# Side-chain swaps in an antibody Fv against a DUF1641 domain-containing protein

The target is a DUF1641 domain-containing protein from Enterobacterales.

Target sequence: MAAHDIEKMWENLLKEDIGSRVQIIQEIHELILAGEIEVAKGMLRTLIKVTCGYPAISDEVGRNSKSIMRMLSPDVDPGVKAFMAVVRAAERQSEKAAAQAKIH

Starting Fv, with heavy chain (HC) and light chain (LC) each numbered sequentially: VH: QVQLVQSGAEVKKPGSSVKVSCKASGYTFVLFFIEWVRQAPGQGLEWMGIINPKTGLTDYNQRFKGRVTITADESTSTAYMELSSLRSEDTAVYYCARYSPVLGALGDLWGQGTLVTVSS VL: DIVMTQTPLSLSVTPGQPASISCRSSQSLVDSYGRTYLHWYLQKPGQSPQLLIYEASKRASGVPDRFSGSGSGTDFTLKISRVEAEDVGVYYCMQDFSSTYTFGQGTKLEIK

The structures and binding outcomes here are all predictions, with no measurement behind them.

## Round 1: LC R35W/F97Y

With LC R35W/F97Y, predicted binding is far weaker than for the starting design, which remains the template. LC R35 forms a salt bridge with target E7, while LC F97 only grazes target A2. The variant cannot be placed reliably on the target, so its contacts are unknown. Losing the charge pair is the likelier cause, though the two swaps are not separated.

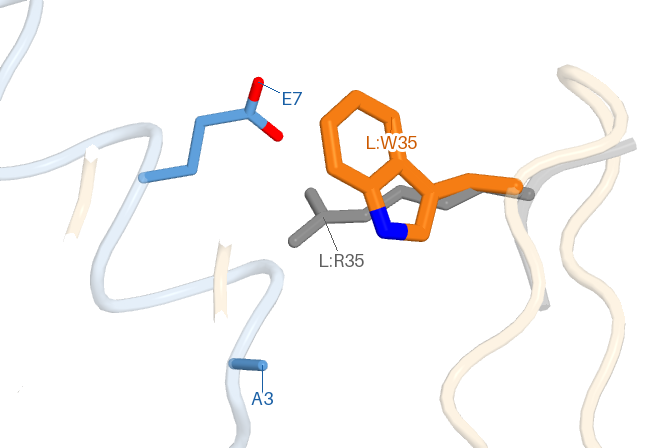
LC R35W near target A3 and E7, with the variant laid onto the template's pose, the old side chain gray, the new one orange and target residues blue. These views use one predicted model apiece and draw its polar contacts as dashes; the text follows the consensus of the predictions, so the two can differ.

## Round 2: HC K54H/LC R35S

HC K54H/LC R35S also makes predicted binding much weaker, and the template stays. HC K54 starts out hydrogen-bonded to target Q23, but there is no trustworthy model of the variant to compare. Serine at LC 35 is short and neutral, so it cannot replace the salt bridge to target E7. That loss is shared with round 1, which suggests the arginine matters.

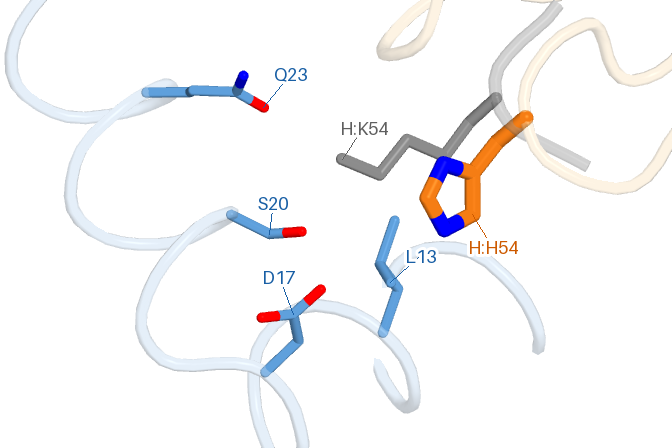
HC K54H beside target L13, D17, S20 and Q23.

## Round 3: HC Y99W/LC Y37L

Swapping in HC Y99W/LC Y37L leaves predicted binding about the same. The larger ring at HC 99 keeps target I6 and extends to target E7 and W10, while leucine at LC 37 still rests against target A3. However, HC P101 loses target I6 and HC V102 loses target W10, so the packing seems merely redistributed. Neither swap is kept.

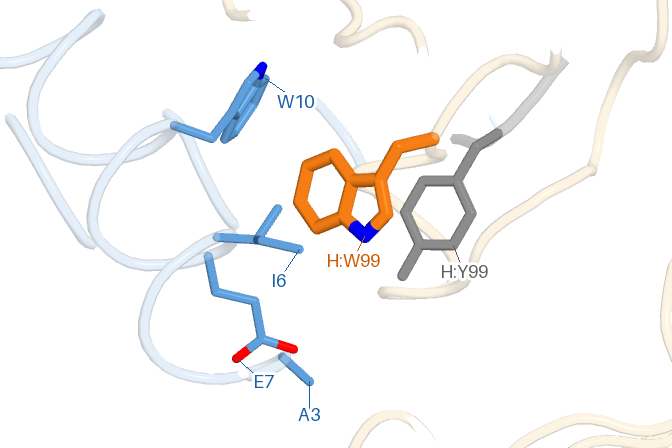
HC Y99W with target A3, I6, E7 and W10.

## Round 4: HC K54N/LC Y37A

For HC K54N/LC Y37A, predicted binding is far weaker, and both swaps are dropped. No dependable bound structure emerges. Alanine removes the ring that lies against target A3, and asparagine takes reach and charge from the side chain that bonds to target Q23. Either loss could be responsible.

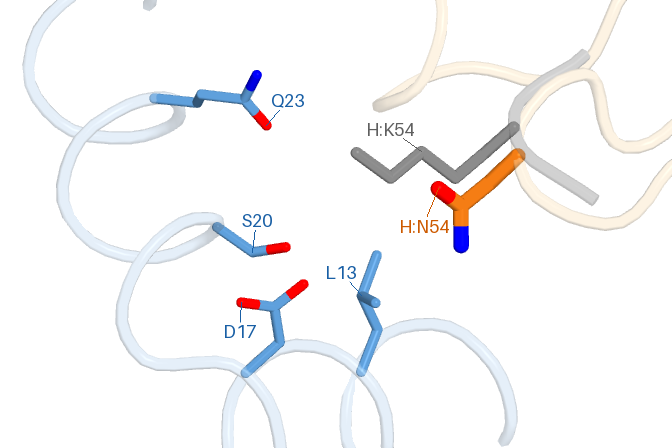
HC K54N near target L13, D17, S20 and Q23.

## Round 5: HC N52Q/G104L

HC N52Q/G104L gives much stronger predicted binding and becomes the template. Neither original residue has a consistent contact with the target. Glutamine, longer by a methylene, now reaches target M9, and leucine puts a side chain against target A3 and E7 where glycine had none. Nearby, HC F33 picks up target W10 and HC I50 picks up target I6. The gain probably comes from filling unused space along this helix, though neither swap can be credited alone.

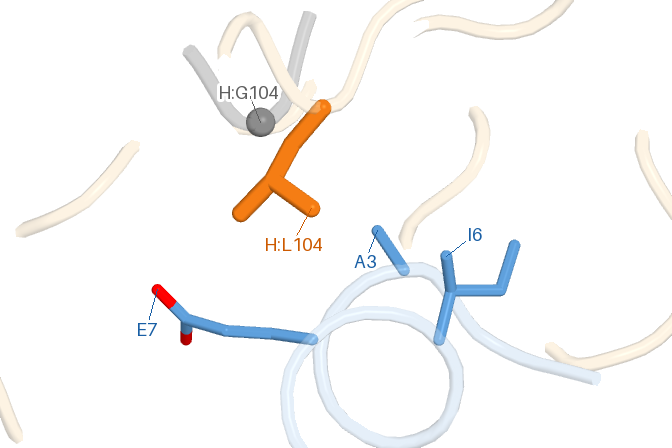
HC G104L with target A3, I6 and E7.

## Round 6: HC Q52N/L104S

After HC Q52N/L104S, predicted binding is far weaker, so the template keeps its glutamine and leucine. The restored asparagine only brushes target M9, and serine gives up the packing on target A3 and E7. This roughly reverses round 5 and supports the idea that reach matters at one or both positions.

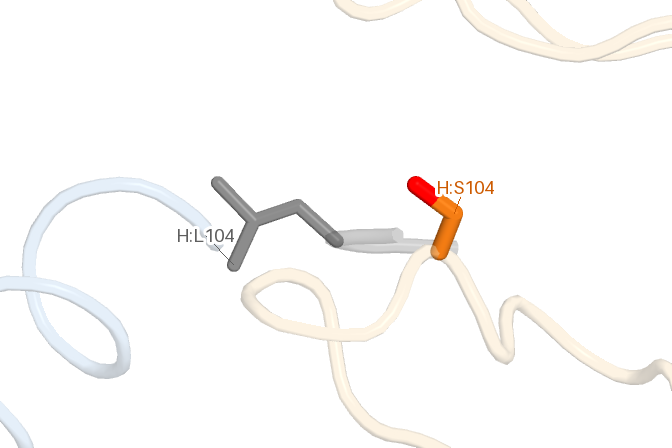
HC L104S, with the old binder laid onto the new pose and no target residue near enough to draw.

## Round 7: HC F33L/LC Y37H

The pair HC F33L/LC Y37H makes no real difference to predicted binding and is not carried forward. HC F33 spans target I6, M9 and W10, whereas leucine holds only the first of these. Histidine at LC 37 still covers target A3. New contacts from HC L103 to target V39 and from the LC S99 backbone to target M1 may offset the lost ring.

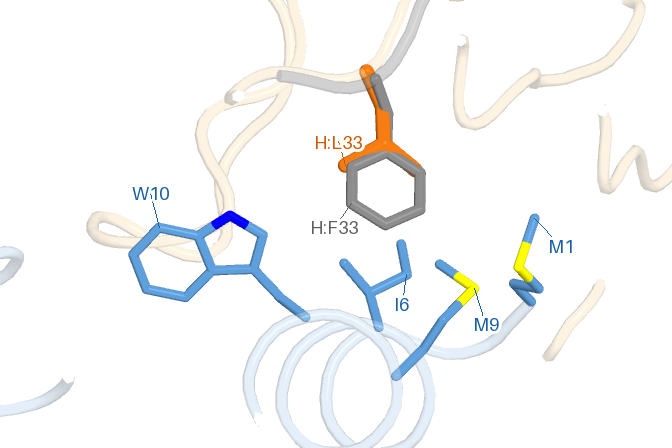
HC F33L among target M1, I6, M9 and W10.

## Round 8: HC F32Y

With the single swap HC F32Y, predicted binding is stronger, and the tyrosine joins the template. Its ring lies against target E27 and M43 just as phenylalanine does, and it adds a hydrogen bond to target E27. That bond is the natural explanation, since a hydroxyl gives the carboxylate a partner at no cost in packing.

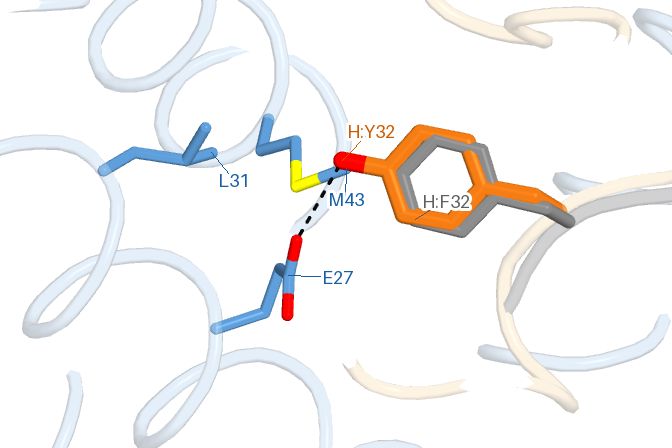
HC F32Y with target E27, L31 and M43.

## Round 9: LC S98W

LC S98W weakens predicted binding and is set aside. The serine makes only glancing contact with target A2, and tryptophan finds no lasting partner despite its size. Elsewhere HC F33, I50 and L104 lose their packing on target M9, I6 and A3, respectively. Bulk at this edge may nudge the helix out of its best fit.

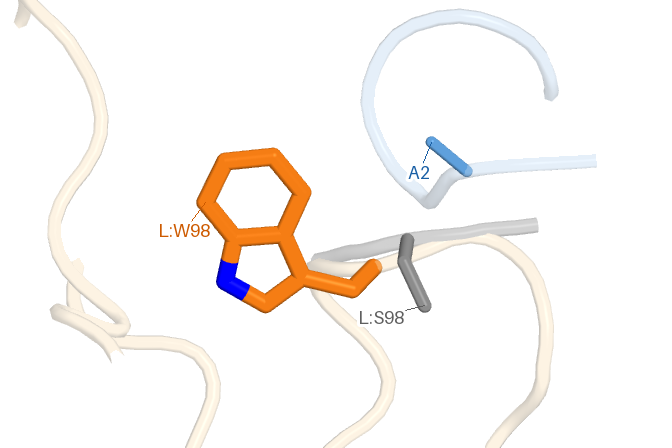
LC S98W next to target A2.

## Round 10: HC P101V/L103W

Predicted binding with HC P101V/L103W is much weaker, leaving the template as it is. HC P101 sits against target W10, but valine meets target G42 instead. HC L103 just skims target V39, and tryptophan makes no stable contact. Proline restricts the backbone, so removing it may reshape CDR-H3, although the added bulk could do the same.

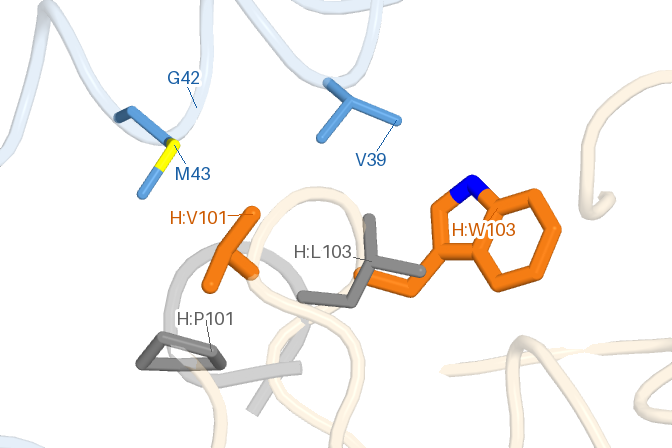
HC P101V/L103W near target V39, G42 and M43, with the old binder laid onto the new pose.

## Round 11: HC L31F/L57A

HC L31F/L57A yields far weaker predicted binding, and neither swap stays. Phenylalanine keeps the contacts of HC L31 with target Q23, I24 and E27, but the backbone hydrogen bond to target W10 gives way to packing. Alanine at HC 57 loses target M9 and scarcely reaches target M1. HC Y32 and F33 also stop packing against target E27 and W10, respectively. Crowding at HC 31 and a gap at HC 57 are both plausible causes.

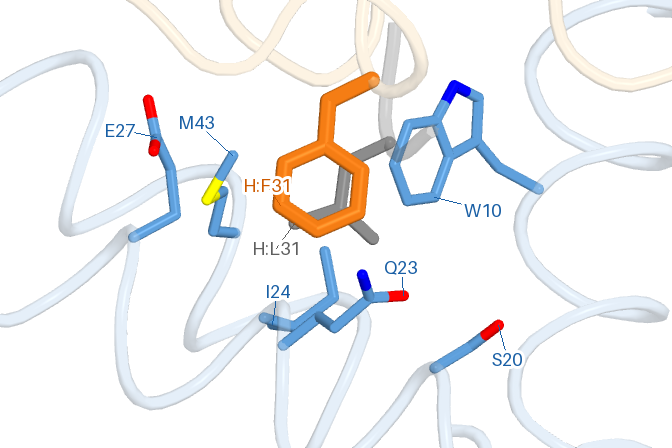
HC L31F among target W10, S20, Q23, I24, E27 and M43.

## Round 12: HC Q52Y/LC Y101I

With HC Q52Y/LC Y101I, predicted binding is weaker and the template holds. Tyrosine at HC 52 keeps target M9 and adds target L13. Isoleucine at LC 101 has no polar side-chain group, and the hydrogen bond to the backbone of target M1 disappears. HC F33 and I50 lose that methionine too, so a looser hold on the target's N-terminus may outweigh the extra packing.

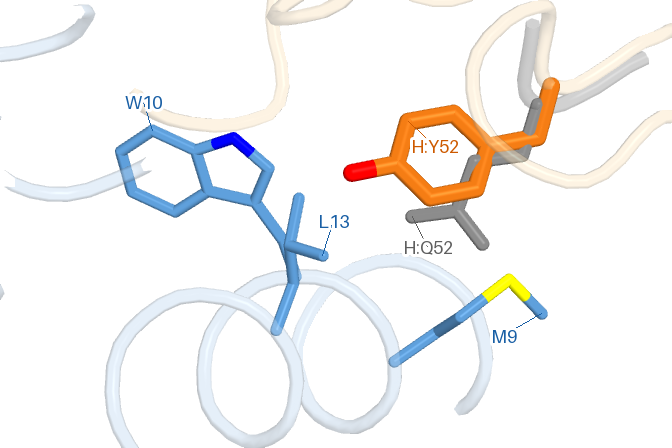
HC Q52Y with target M9, W10 and L13.

## Round 13: HC Y32I

On its own, HC Y32I makes predicted binding far weaker, so tyrosine stays. Isoleucine loses both the hydrogen bond to target E27 and the packing on target E27 and M43, and neighboring HC L31 also leaves the glutamate. Both phenylalanine and tyrosine reach this patch, which suggests that a shorter, β-branched side chain cannot stand in for a flat ring.

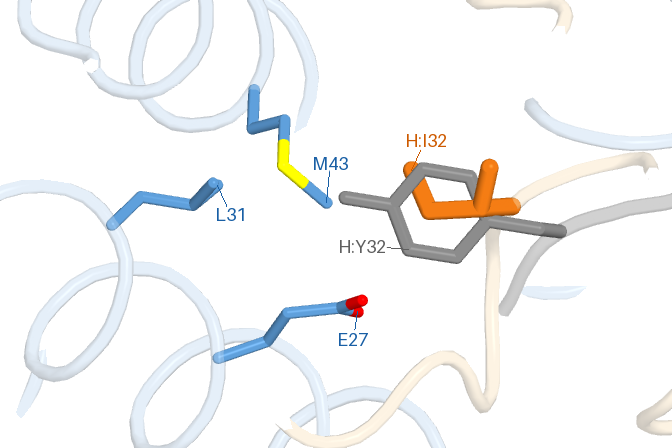
HC Y32I near target E27, L31 and M43.

## Round 14: HC L57K/LC Y101H

HC L57K/LC Y101H strengthens predicted binding, and both swaps enter the template. Lysine packs against target M9 as leucine does, presumably through its aliphatic stem, and histidine preserves the hydrogen bond to the backbone of target M1. These contacts alone do not explain the gain. It may be indirect, because LC S99 now packs against target M1 and forms a main-chain hydrogen bond with it.

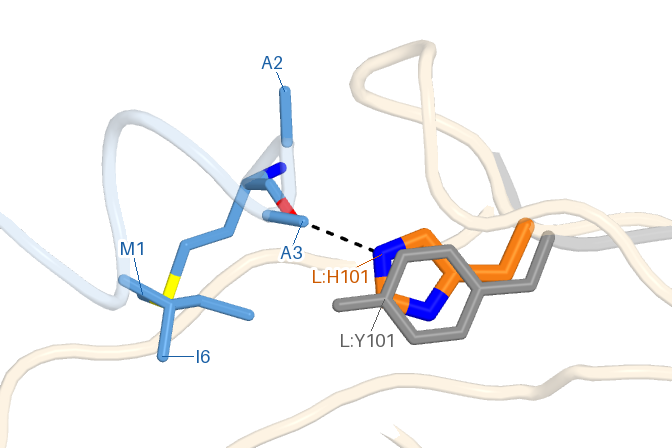
LC Y101H with target M1, A2, A3 and I6.

## Round 15: HC L104Q

Under HC L104Q, predicted binding is weaker, and leucine is retained. Glutamine trades the packing on target A3 and E7 for a hydrogen bond to that glutamate. A polar group must shed water to make such a bond, and here the return seems too small to replace the nonpolar contact.

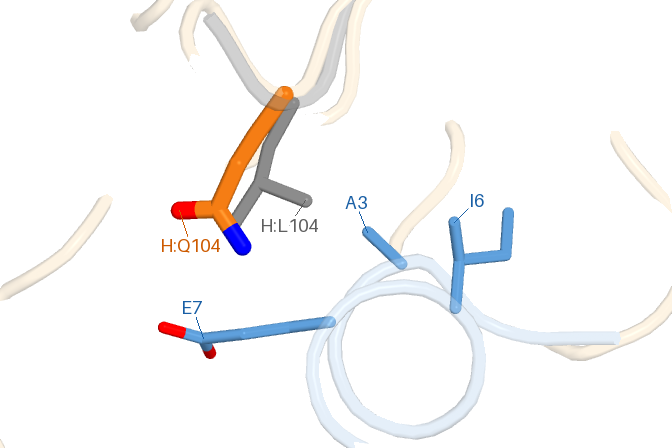
HC L104Q beside target A3, I6 and E7.

## Round 16: HC F33Y

HC F33Y leaves predicted binding essentially level, and the template keeps phenylalanine. Tyrosine still contacts target M1, I6 and W10 and adds hydrogen bonds to the backbone of the latter two, but it loses target M9. The new bonds may only repay that loss and the cost of burying a hydroxyl.

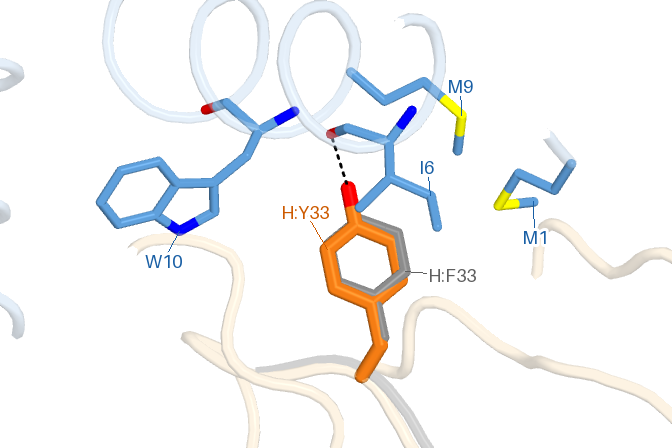
HC F33Y among target M1, I6, M9 and W10.

## Round 17: HC D59I/LC S99M

Combining HC D59I/LC S99M makes predicted binding much weaker, and both are discarded. The new side chains still touch target M1, but its backbone loses the hydrogen bonds from HC 59 and the LC 99 main chain. HC F33 and I50 lose contact with it as well. The polar bonds probably position the N-terminus in a way hydrophobic contact cannot, though each swap's share is unknown.

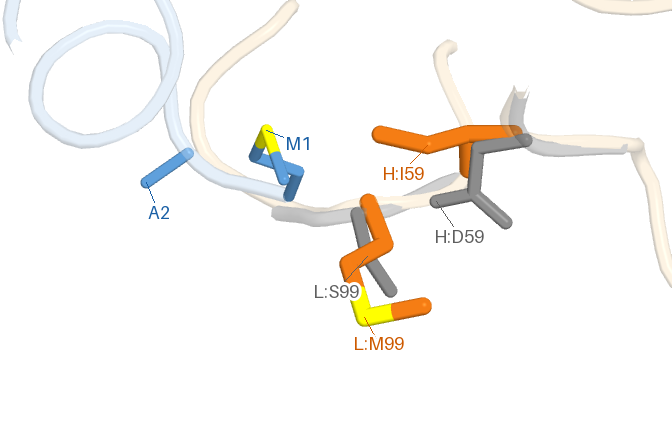
HC D59I/LC S99M around target M1 and A2.

## Round 18: HC K54H

With HC K54H alone, predicted binding is about unchanged, and lysine stays. In this template HC K54 lies against target L13 and forms a salt bridge with target D17. Histidine keeps the packing and offers the aspartate a hydrogen bond instead. This tolerance points toward LC R35S as the problem in round 2, although HC 54 has different contacts in that earlier template.

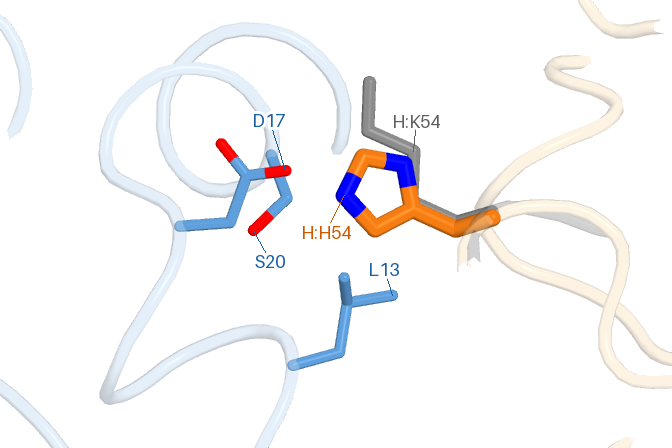
HC K54H with target L13, D17 and S20.

## The best design and what the target wants

The best design is the template from round 14, carrying HC F32Y/N52Q/L57K/G104L and LC Y101H. Its predicted binding is far stronger than the starting design's, and its interface is modelled with confidence.

Final sequence: VH: QVQLVQSGAEVKKPGSSVKVSCKASGYTFVLYFIEWVRQAPGQGLEWMGIIQPKTGKTDYNQRFKGRVTITADESTSTAYMELSSLRSEDTAVYYCARYSPVLLALGDLWGQGTLVTVSS VL: DIVMTQTPLSLSVTPGQPASISCRSSQSLVDSYGRTYLHWYLQKPGQSPQLLIYEASKRASGVPDRFSGSGSGTDFTLKISRVEAEDVGVYYCMQDFSSTHTFGQGTKLEIK

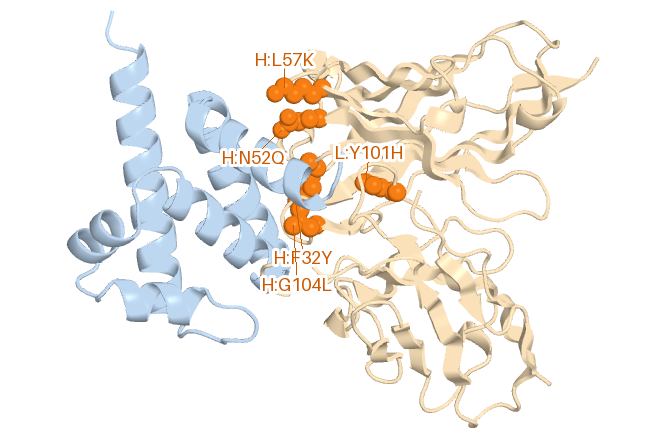
The whole final complex, with the target pale blue, the binder pale orange and the side chains that differ from the start as orange spheres.

Along the target's first helix, the predictions favor side chains long enough to pack against it. That means leucine at HC 104 against target A3 and E7, and glutamine at HC 52 and lysine at HC 57 against target M9. HC F33, Y99, P101 and V102 between them cover target I6 and W10, and LC R35 appears to be needed as the positive partner of target E7.

Against target E27 and M43 they favor an aromatic ring at HC 32, preferably tyrosine, with leucine beside it at HC 31. At the N-terminus they favor hydrogen bonds to the backbone of target M1, supplied by HC D59, LC H101 and the main chain of LC S99. There is some latitude at HC 33, 54 and 99, and at LC 37 when contact with target A3 survives.

The predictions argue against a shorter aliphatic residue at HC 32, a polar one at HC 104 and tryptophan at LC 98. With less certainty, because the swaps come in pairs, they also argue against removing LC R35 or HC P101, enlarging HC 31 or 103, and replacing the polar partners of target M1 with hydrophobic ones.